Biochemist: The target is a translation elongation factor EFTu-like domain-containing protein: MEEEIGVVMHYFTKIGVAVVKIERGSLKVGDKIHIRGHTTDFTQLVESMQVEHEPIQEATPGQSIGLKVVERVREGDKVYKIIE

The starting nanobody, numbered sequentially like the target, is: QVQLQESGGGLVQAGGSLRLSCAASGSIPRIINEGWYRQAPGKEREFVAGIDSGGRTNYADSVKGRFTISRDNAKNTVYLQMNSLKPEDTAVYYCAVQQLLLLDDEGDDFDLYRYWGQGTQVTVSS

In silico complex, binder last:
């Protein structure tokens, strides 16, 4: 079961970080996510997130946050939280 | 240096409507999203509504169907239309703008900086 929680706003290739806008729900370090788009389809655990150069443990709606990703993503890709 | 100023708050009876505005005193480059938050006495600030640079909107469940966020790019102003107001909507409403700051020329370092307004009181009487 997956819940759409956000969207990729930007991607920094050299450091492997996506800027993700949280639109609903929440996202925590340790959650399992599925990132999907036209050229994107993979899952990963959330290992780290940051805002204002500070690591954060939970992101909530209204925030865009830096999310470390294991594969390239593109603007507009959707982020789903996997709920087992 | 750049300041956000809310306006349009006030006292209204339950069932009524208000429209909040948020204007910036200057240009903020590379805005990634904008939004409205509210804080009632004794409670934590909570998200109400947001709009991103691509025009996508999102809302807290408690306001869906009653509140609408919009942006006028020509006026550099964000609005929150609040309909069917309830006493539970009573709070100070703040606008916020999140900027994507690029900290180096190579694109290897960045920050997500947020500007906040000073707030406008909305009071809904029964």
């Amino acid at each position: 079961m997956e819940e759409e929680i956000g969207v990729v706003m930007h991607y920094f290739t050299k450091i492997g970080v996506a800027v993700v806008k949280i639109e609903r729900g929440s996202l925590k370090v340790g959650d399992k996510i599925h990132i999907r788009g036209h050229t994107t389809d993979f899952t990963q655990l959330v290992e780290s997130m940051q805002v204002e150069h500070e690591p954060i443990q939970e992101a909530t709606p209204g925030q865009s946050i830096g999310l470390k990703v294991v594969e390239r993503v593109r603007e507009g890709d959707k982020v789903y939280k996997i709920i087992e | 240096q750049v300041q956000l100023q809310e306006s349009g708050g006030g006292l209204v009876q339950a069932g009524g409507s208000l429209r909040l505005s948020c204007a910036a005193s200057g240009s903020i480059p590379r805005i990634i999203n904008e939004g409205w938050y509210r804080q009632a006495p004794g409670k934590e600030r909570e998200f109400v509504a947001g709009i991103d640079s691509g025009g996508r909107t999102n809302y807290a469940d408690s306001v869906k169907g009653r509140f609408t966020i919009s942006r006028d790019n020509a006026k550099n102003t964000v609005y929150l239309q609040m309909n069917s107001l309830k006493p539970e909507d009573t709070a100070v409403y703040y606008c916020a703008v999140q900027q994507l700051l690029l900290l180096d020329d190579e694109g290897d370092d960045f920050d997500l900086y947020r500007y906040w307004g000073q707030g406008t009181q909305v009071t809904v009487s029964s």

Structural biologist: All structures and outcomes here are computed predictions, and real binding may differ.

Biochemist: Binder Arg56, in CDR2, forms a salt bridge with target Glu23 and a backbone hydrogen bond to Lys21. Phe110, in CDR3, rests against target Phe12, Ile15 and Val17. What happens with Arg56 to Asn plus Phe110 to Glu?

Structural biologist: Predicted binding deteriorates sharply, and no reliable complex emerges. Losing the salt bridge and putting a charge on a hydrophobic patch could both contribute.

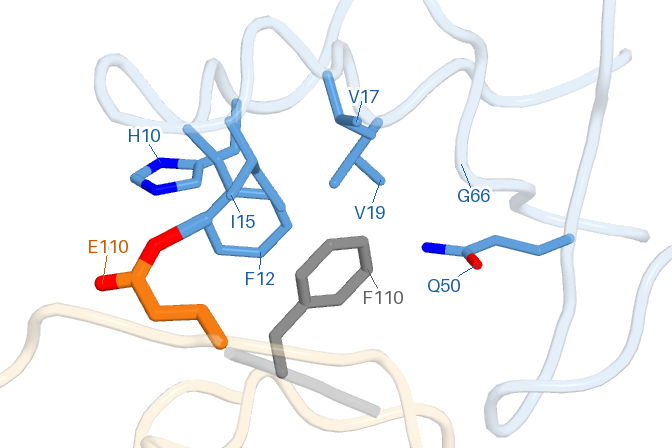
Phe110 to Glu near target Phe12, Ile15 and Val17, with the old side chain gray, the new one orange and target residues blue. Dashes in these pictures mark polar contacts in a single prediction; the description keeps to bonds found in a majority of the models.

Biochemist: Binder Leu112, in CDR3, touches target Val19 and Ile65. Should I prioritize Arg56 to Tyr with Leu112 to Lys?

Structural biologist: No, expected binding falls steeply, with no convincing placement. Tyrosine cannot form the salt bridge and lysine probably suits that greasy surface poorly, but their effects are entangled.

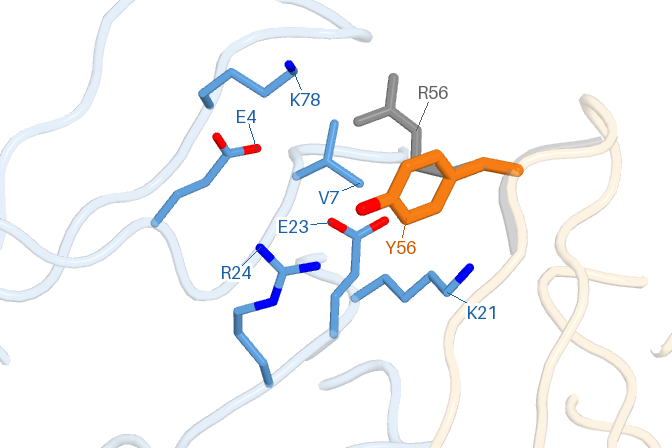
Arg56 to Tyr, overlaid on the earlier pose, near target Lys21, Glu23 and Lys78.

Biochemist: Does Leu112 to Val alone leave the target bound more firmly than the incumbent, the best design so far?

Structural biologist: No, far less firmly in the prediction. Valine touches target Ser64 instead of Val19 and Ile65, and binder Ile32 loses target Met9 and Val19. Hydrophobicity apparently needs leucine's reach here.

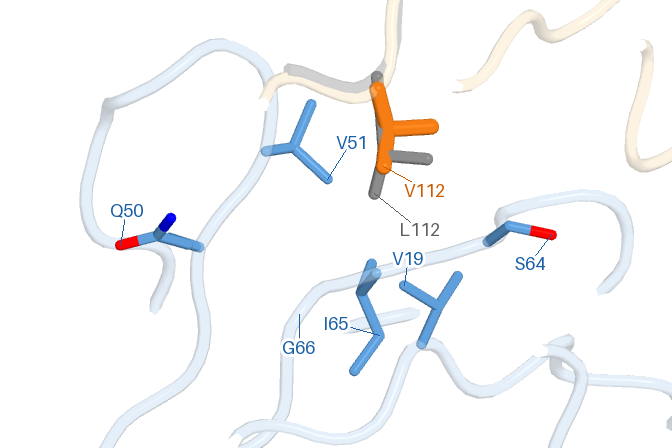
Leu112 to Val near target Val19, Ser64 and Ile65.

Biochemist: What happens when only the binder's partner for target Glu23 changes, Arg56 to Trp?

Structural biologist: Binding probably deteriorates greatly. Tryptophan leans against target Lys78 and loses the links to Glu23 and Lys21. Removing the positive charge near Lys78 seemingly cannot repay that loss.

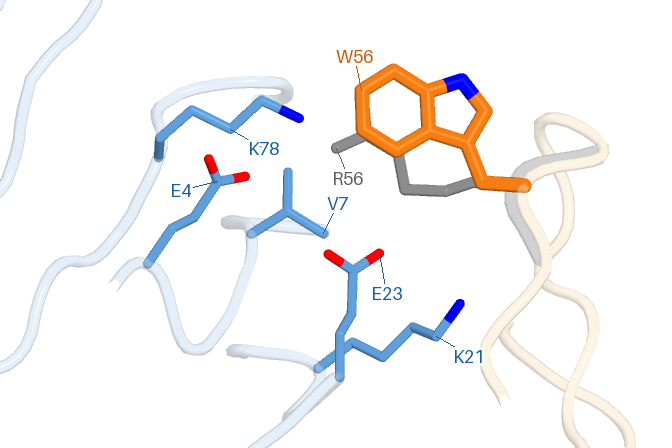
Arg56 to Trp near target Lys21, Glu23 and Lys78.

Biochemist: Binder Asn33, in CDR1, hydrogen-bonds to target Ser64 and the Gly62 backbone. Is Asn33 to Ser a priority?

Structural biologist: No, predicted binding falls. Serine only grazes those residues, probably being too short to bridge them. Binder Gln98 gains a hydrogen bond to target Ser64, but binder Ile32 loses its hydrophobic contacts.

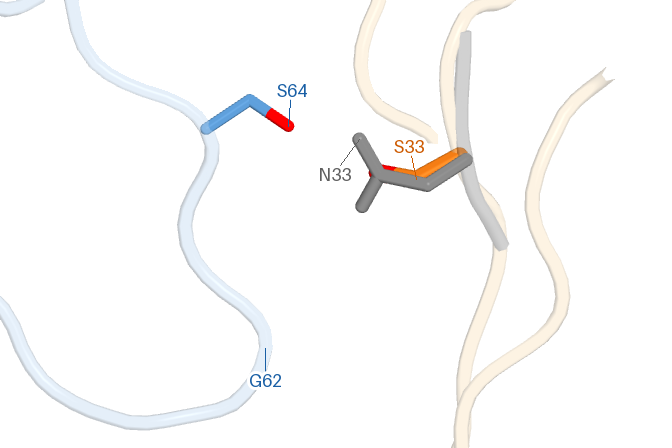
Asn33 to Ser beside target Gly62 and Ser64.

Biochemist: Binder Asp111, in CDR3, hydrogen-bonds to the target's loop backbone at Glu52 and His53. Does Asp111 to Asn hold more firmly?

Structural biologist: No, about as firmly in the model. The similarly shaped amide keeps the same contacts, suggesting that the charge is dispensable.

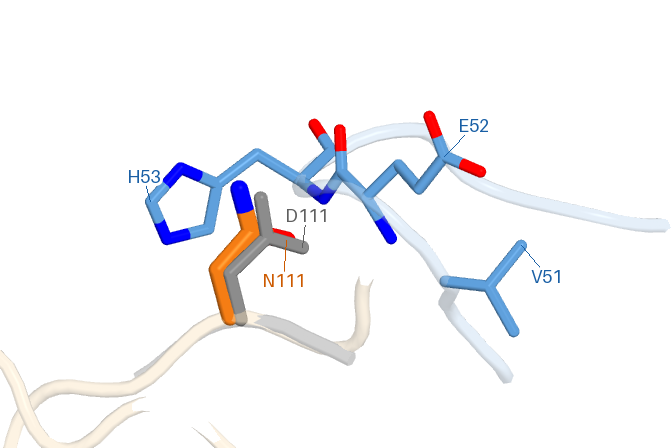
Asp111 to Asn beside target Glu52 and His53.

Biochemist: Binder Asp52, in CDR2, touches target Met9 and forms a salt bridge with Lys21, close to the like-charged Glu23. What does Asp52 to Glu do?

Structural biologist: Binding probably deteriorates. Glutamate still touches Met9 and Lys21 but loses the salt bridge, while binder Asn33 and Arg56 lose their hydrogen bonds to target Gly62 and Lys21, respectively. The extra length may unsettle its neighbours.

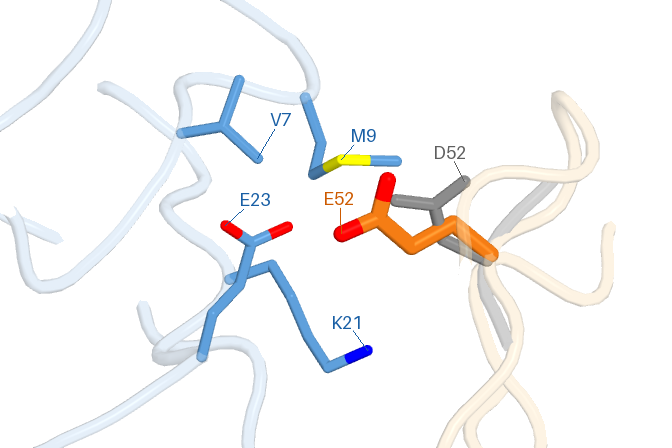
Asp52 to Glu near target Met9, Lys21 and Glu23.

Biochemist: Should I prioritize reversing the charge beside the target's Glu52 loop, with Asp111 to Lys?

Structural biologist: There is no particular reason to, as expected binding is essentially unchanged. Lysine touches target Glu52 without the backbone hydrogen bonds, so even those seem expendable.

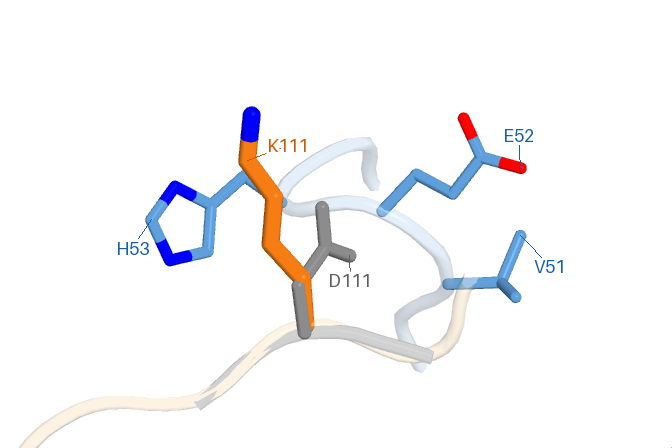
Asp111 to Lys beside target Glu52 and His53.

Biochemist: Consider Asp52 to Thr, at the salt bridge with target Lys21, plus Tyr113 to Lys, at a CDR3 position without steady target contact. Is the hold firmer?

Structural biologist: Yes, it is predicted to be firmer, and this mutant becomes the incumbent. Thr52 keeps target Met9 without the salt bridge, and Lys113 makes no lasting contact. Binder Asn33 now touches target Lys21, and binder Arg56 trades its Lys21 hydrogen bond for a salt bridge to target Glu4. A small neutral residue may sit better near target Glu23, but neither mutation can be credited alone.

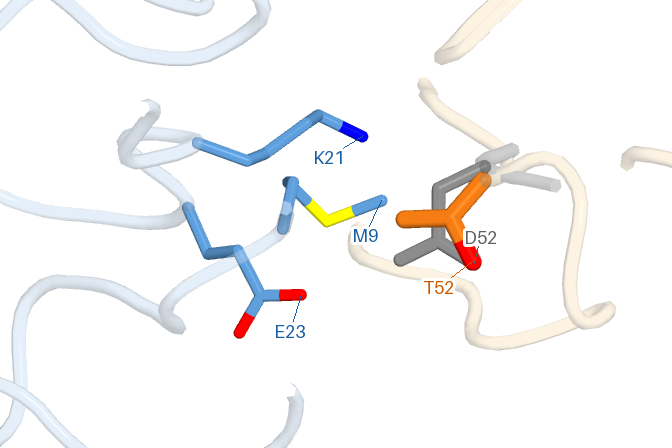
Asp52 to Thr near target Met9, Lys21 and Glu23.

Biochemist: Binder Asp109, in CDR3, hydrogen-bonds to target His53. What happens if the new incumbent takes Asp109 to Gln, plus Leu112 to Lys at the hydrophobic contact?

Structural biologist: Predicted binding drops heavily, with no dependable pose. Both Lys112 mutants fare this way, which suggests an unwelcome charge against target Val19 and Ile65, though Gln109 may contribute.

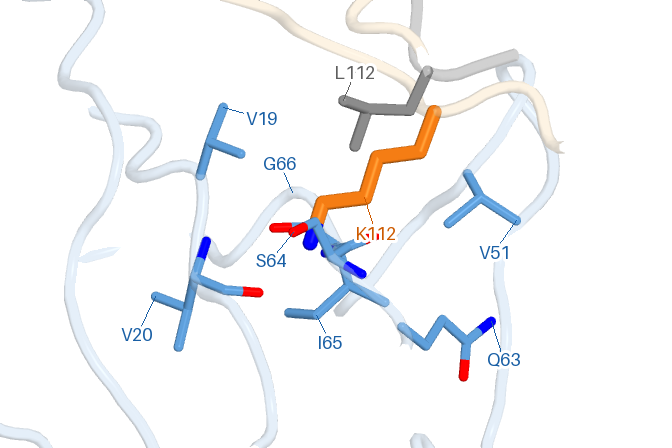
Leu112 to Lys, overlaid on the earlier pose, near target Val19 and Ile65.

Biochemist: Binder Gln98, in CDR3, lies against target Ser64 and hydrogen-bonds to its backbone. Should I prioritize Gln98 to Asn?

Structural biologist: No, modelled binding falls a long way. Asparagine still touches Ser64 but bonds to the target's Gly62 backbone instead. Glutamine's length probably places the amide where this strand can best use it.

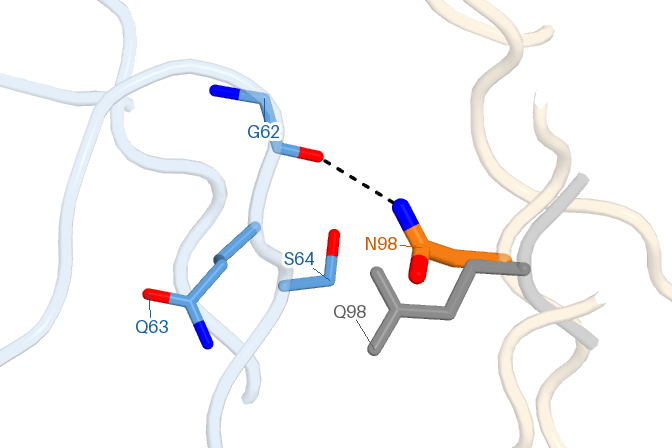
Gln98 to Asn beside target Gly62, Gln63 and Ser64.

Biochemist: In the incumbent, binder Leu103 in CDR3 touches target His53. Does Leu103 to Ile grip more firmly?

Structural biologist: No, the predicted grip is about equal. Isoleucine keeps that contact, so the branching seems to matter little.

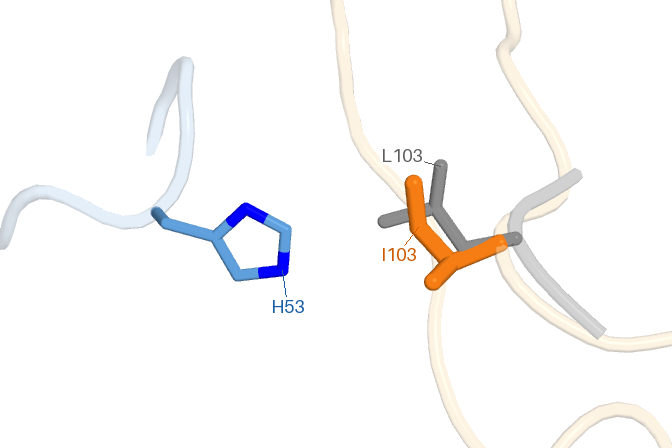
Leu103 to Ile beside target His53.

Biochemist: Binder Asn58, in CDR2, hydrogen-bonds to target Lys21 and the Glu23 backbone. What follows from Asn58 to Asp, with Asp109 to Tyr at the bond to target His53?

Structural biologist: Binding probably deteriorates severely, and no credible complex forms. Aspartate lacks the amide's hydrogen-bond donor and could repel Glu23, but the bulky tyrosine might equally be responsible.

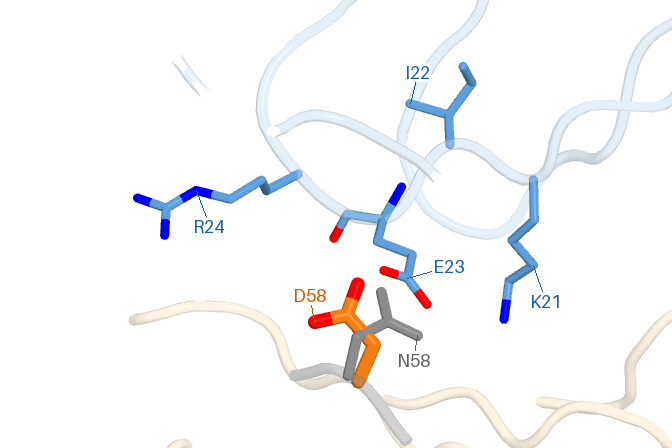
Asn58 to Asp, overlaid on the earlier pose, near target Lys21 and Glu23.

Biochemist: Binder Ile51, in CDR2, only brushes target Lys21. Is Ile51 to Arg worth prioritizing?

Structural biologist: Not particularly, since computed binding stays level. Arginine also just skims Lys21, so this side chain probably contributes little to the interface.

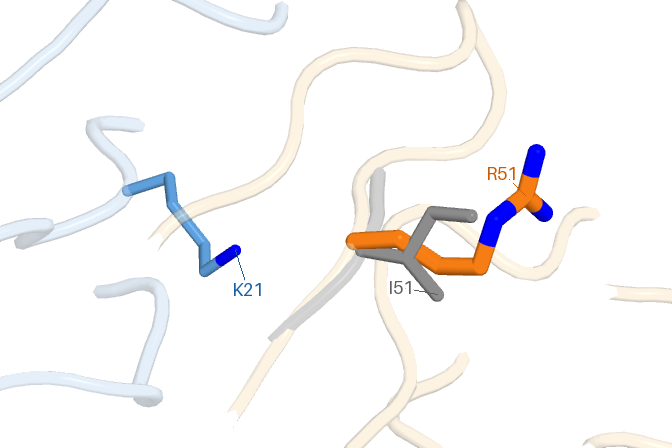
Ile51 to Arg near target Lys21.

Biochemist: Binder Asp108, in CDR3, forms a salt bridge with Lys14 on a target helix. Does Asp108 to Glu, with Gln98 to Leu at the bond to target Ser64, hold more firmly?

Structural biologist: No, far less firmly by prediction, and the pose is uncertain. Leucine's side chain cannot hydrogen-bond to Ser64, a plausible cause that this pair alone cannot establish.

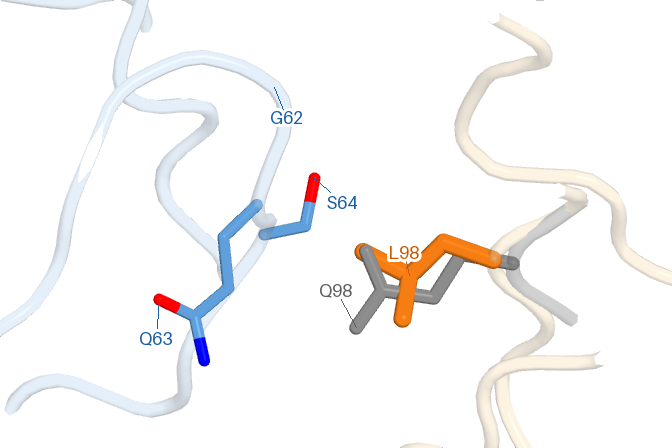
Gln98 to Leu, overlaid on the earlier pose, near target Gly62, Gln63 and Ser64.

Biochemist: What happens with Asp108 to Pro, at that salt bridge to target Lys14?

Structural biologist: Binding probably deteriorates. Proline makes no persistent target contact, so the loop likely loses a foothold on the helix.

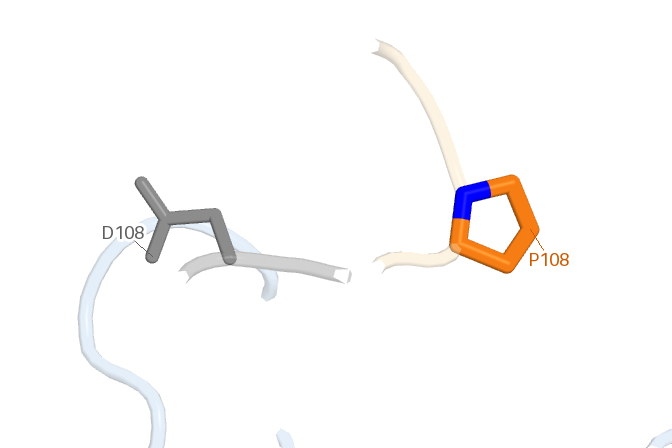
Asp108 to Pro, with the old binder overlaid on the new pose and no target residue close enough to draw.

Biochemist: Binder Thr52 touches target Met9, and binder Phe110 covers the target's Phe12 patch. Should I prioritize Thr52 to Phe with Phe110 to Tyr?

Structural biologist: No, expected binding falls greatly. Phe52 touches target Met9 and Lys21, while Tyr110 keeps the patch, reaches target Gly66 and hydrogen-bonds to Gln50. These added contacts do not explain the loss, though crowding at either position might.

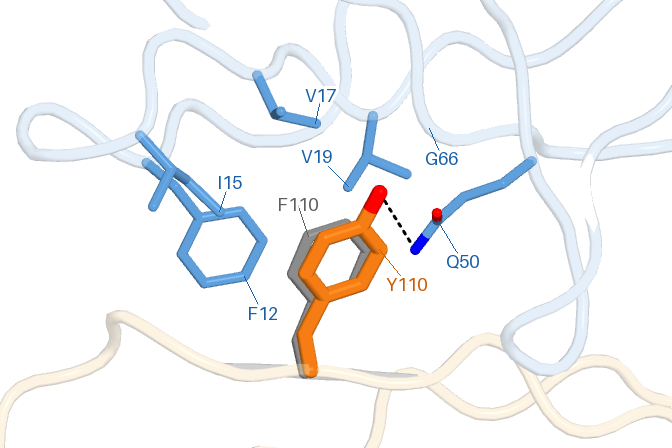
Phe110 to Tyr near target Phe12, Ile15, Val17, Gln50 and Gly66.

Biochemist: Does Asp108 to Glu alone, opposite target Lys14, give a firmer hold than the incumbent?

Structural biologist: Yes, the predicted hold is firmer, and this mutant takes over. Glutamate lies against both Lys14 and Ile15, though without the salt bridge, so its longer chain probably helps through packing. This also implicates Leu98 in the earlier paired loss.

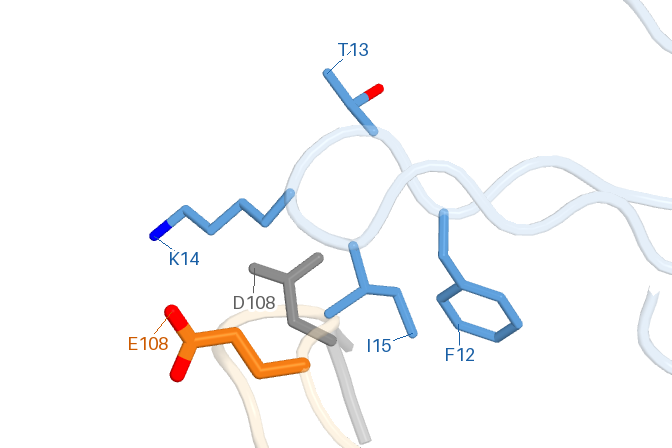
Asp108 to Glu beside target Lys14 and Ile15.

Biochemist: Which design is best overall?

Structural biologist: That one, combining Asp52 to Thr, Asp108 to Glu and Tyr113 to Lys. It is predicted to bind far better than the start, with a confidently modelled interface: QVQLQESGGGLVQAGGSLRLSCAASGSIPRIINEGWYRQAPGKEREFVAGITSGGRTNYADSVKGRFTISRDNAKNTVYLQMNSLKPEDTAVYYCAVQQLLLLDDEGEDFDLKRYWGQGTQVTVSS

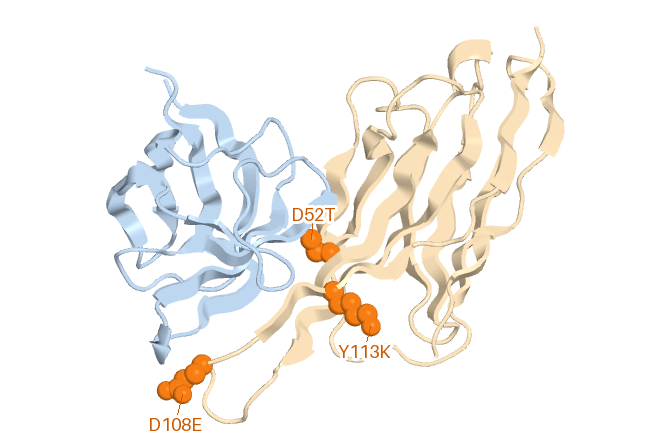
The final complex, with the target pale blue, the binder pale orange and the side chains changed from the start as orange spheres.

Biochemist: What does this target want from a binder?

Structural biologist: The predictions favor hydrophobic side chains on its nonpolar surface: Leu112 reaching target Val19 and Ile65, and Phe110 covering target Phe12, Ile15 and Val17, although Phe110 changes only in paired mutants. They favor amides of the proper length, Asn33 and Gln98, along the target's Gly62 to Ser64 strand, with Arg56 facing target Glu4 and Glu23, and Glu108 against the helix.

Less certainly, they favor a small neutral residue at binder position 52 and keeping the hydrogen bonds of binder Asn58 and Asp109. Binder positions 51, 103 and 111 tolerate the substitutions tried. The predictions argue against shortening binder residues 33, 98 or 112, replacing Arg56 with an aromatic, putting proline at 108, and probably placing charges on the hydrophobic contacts.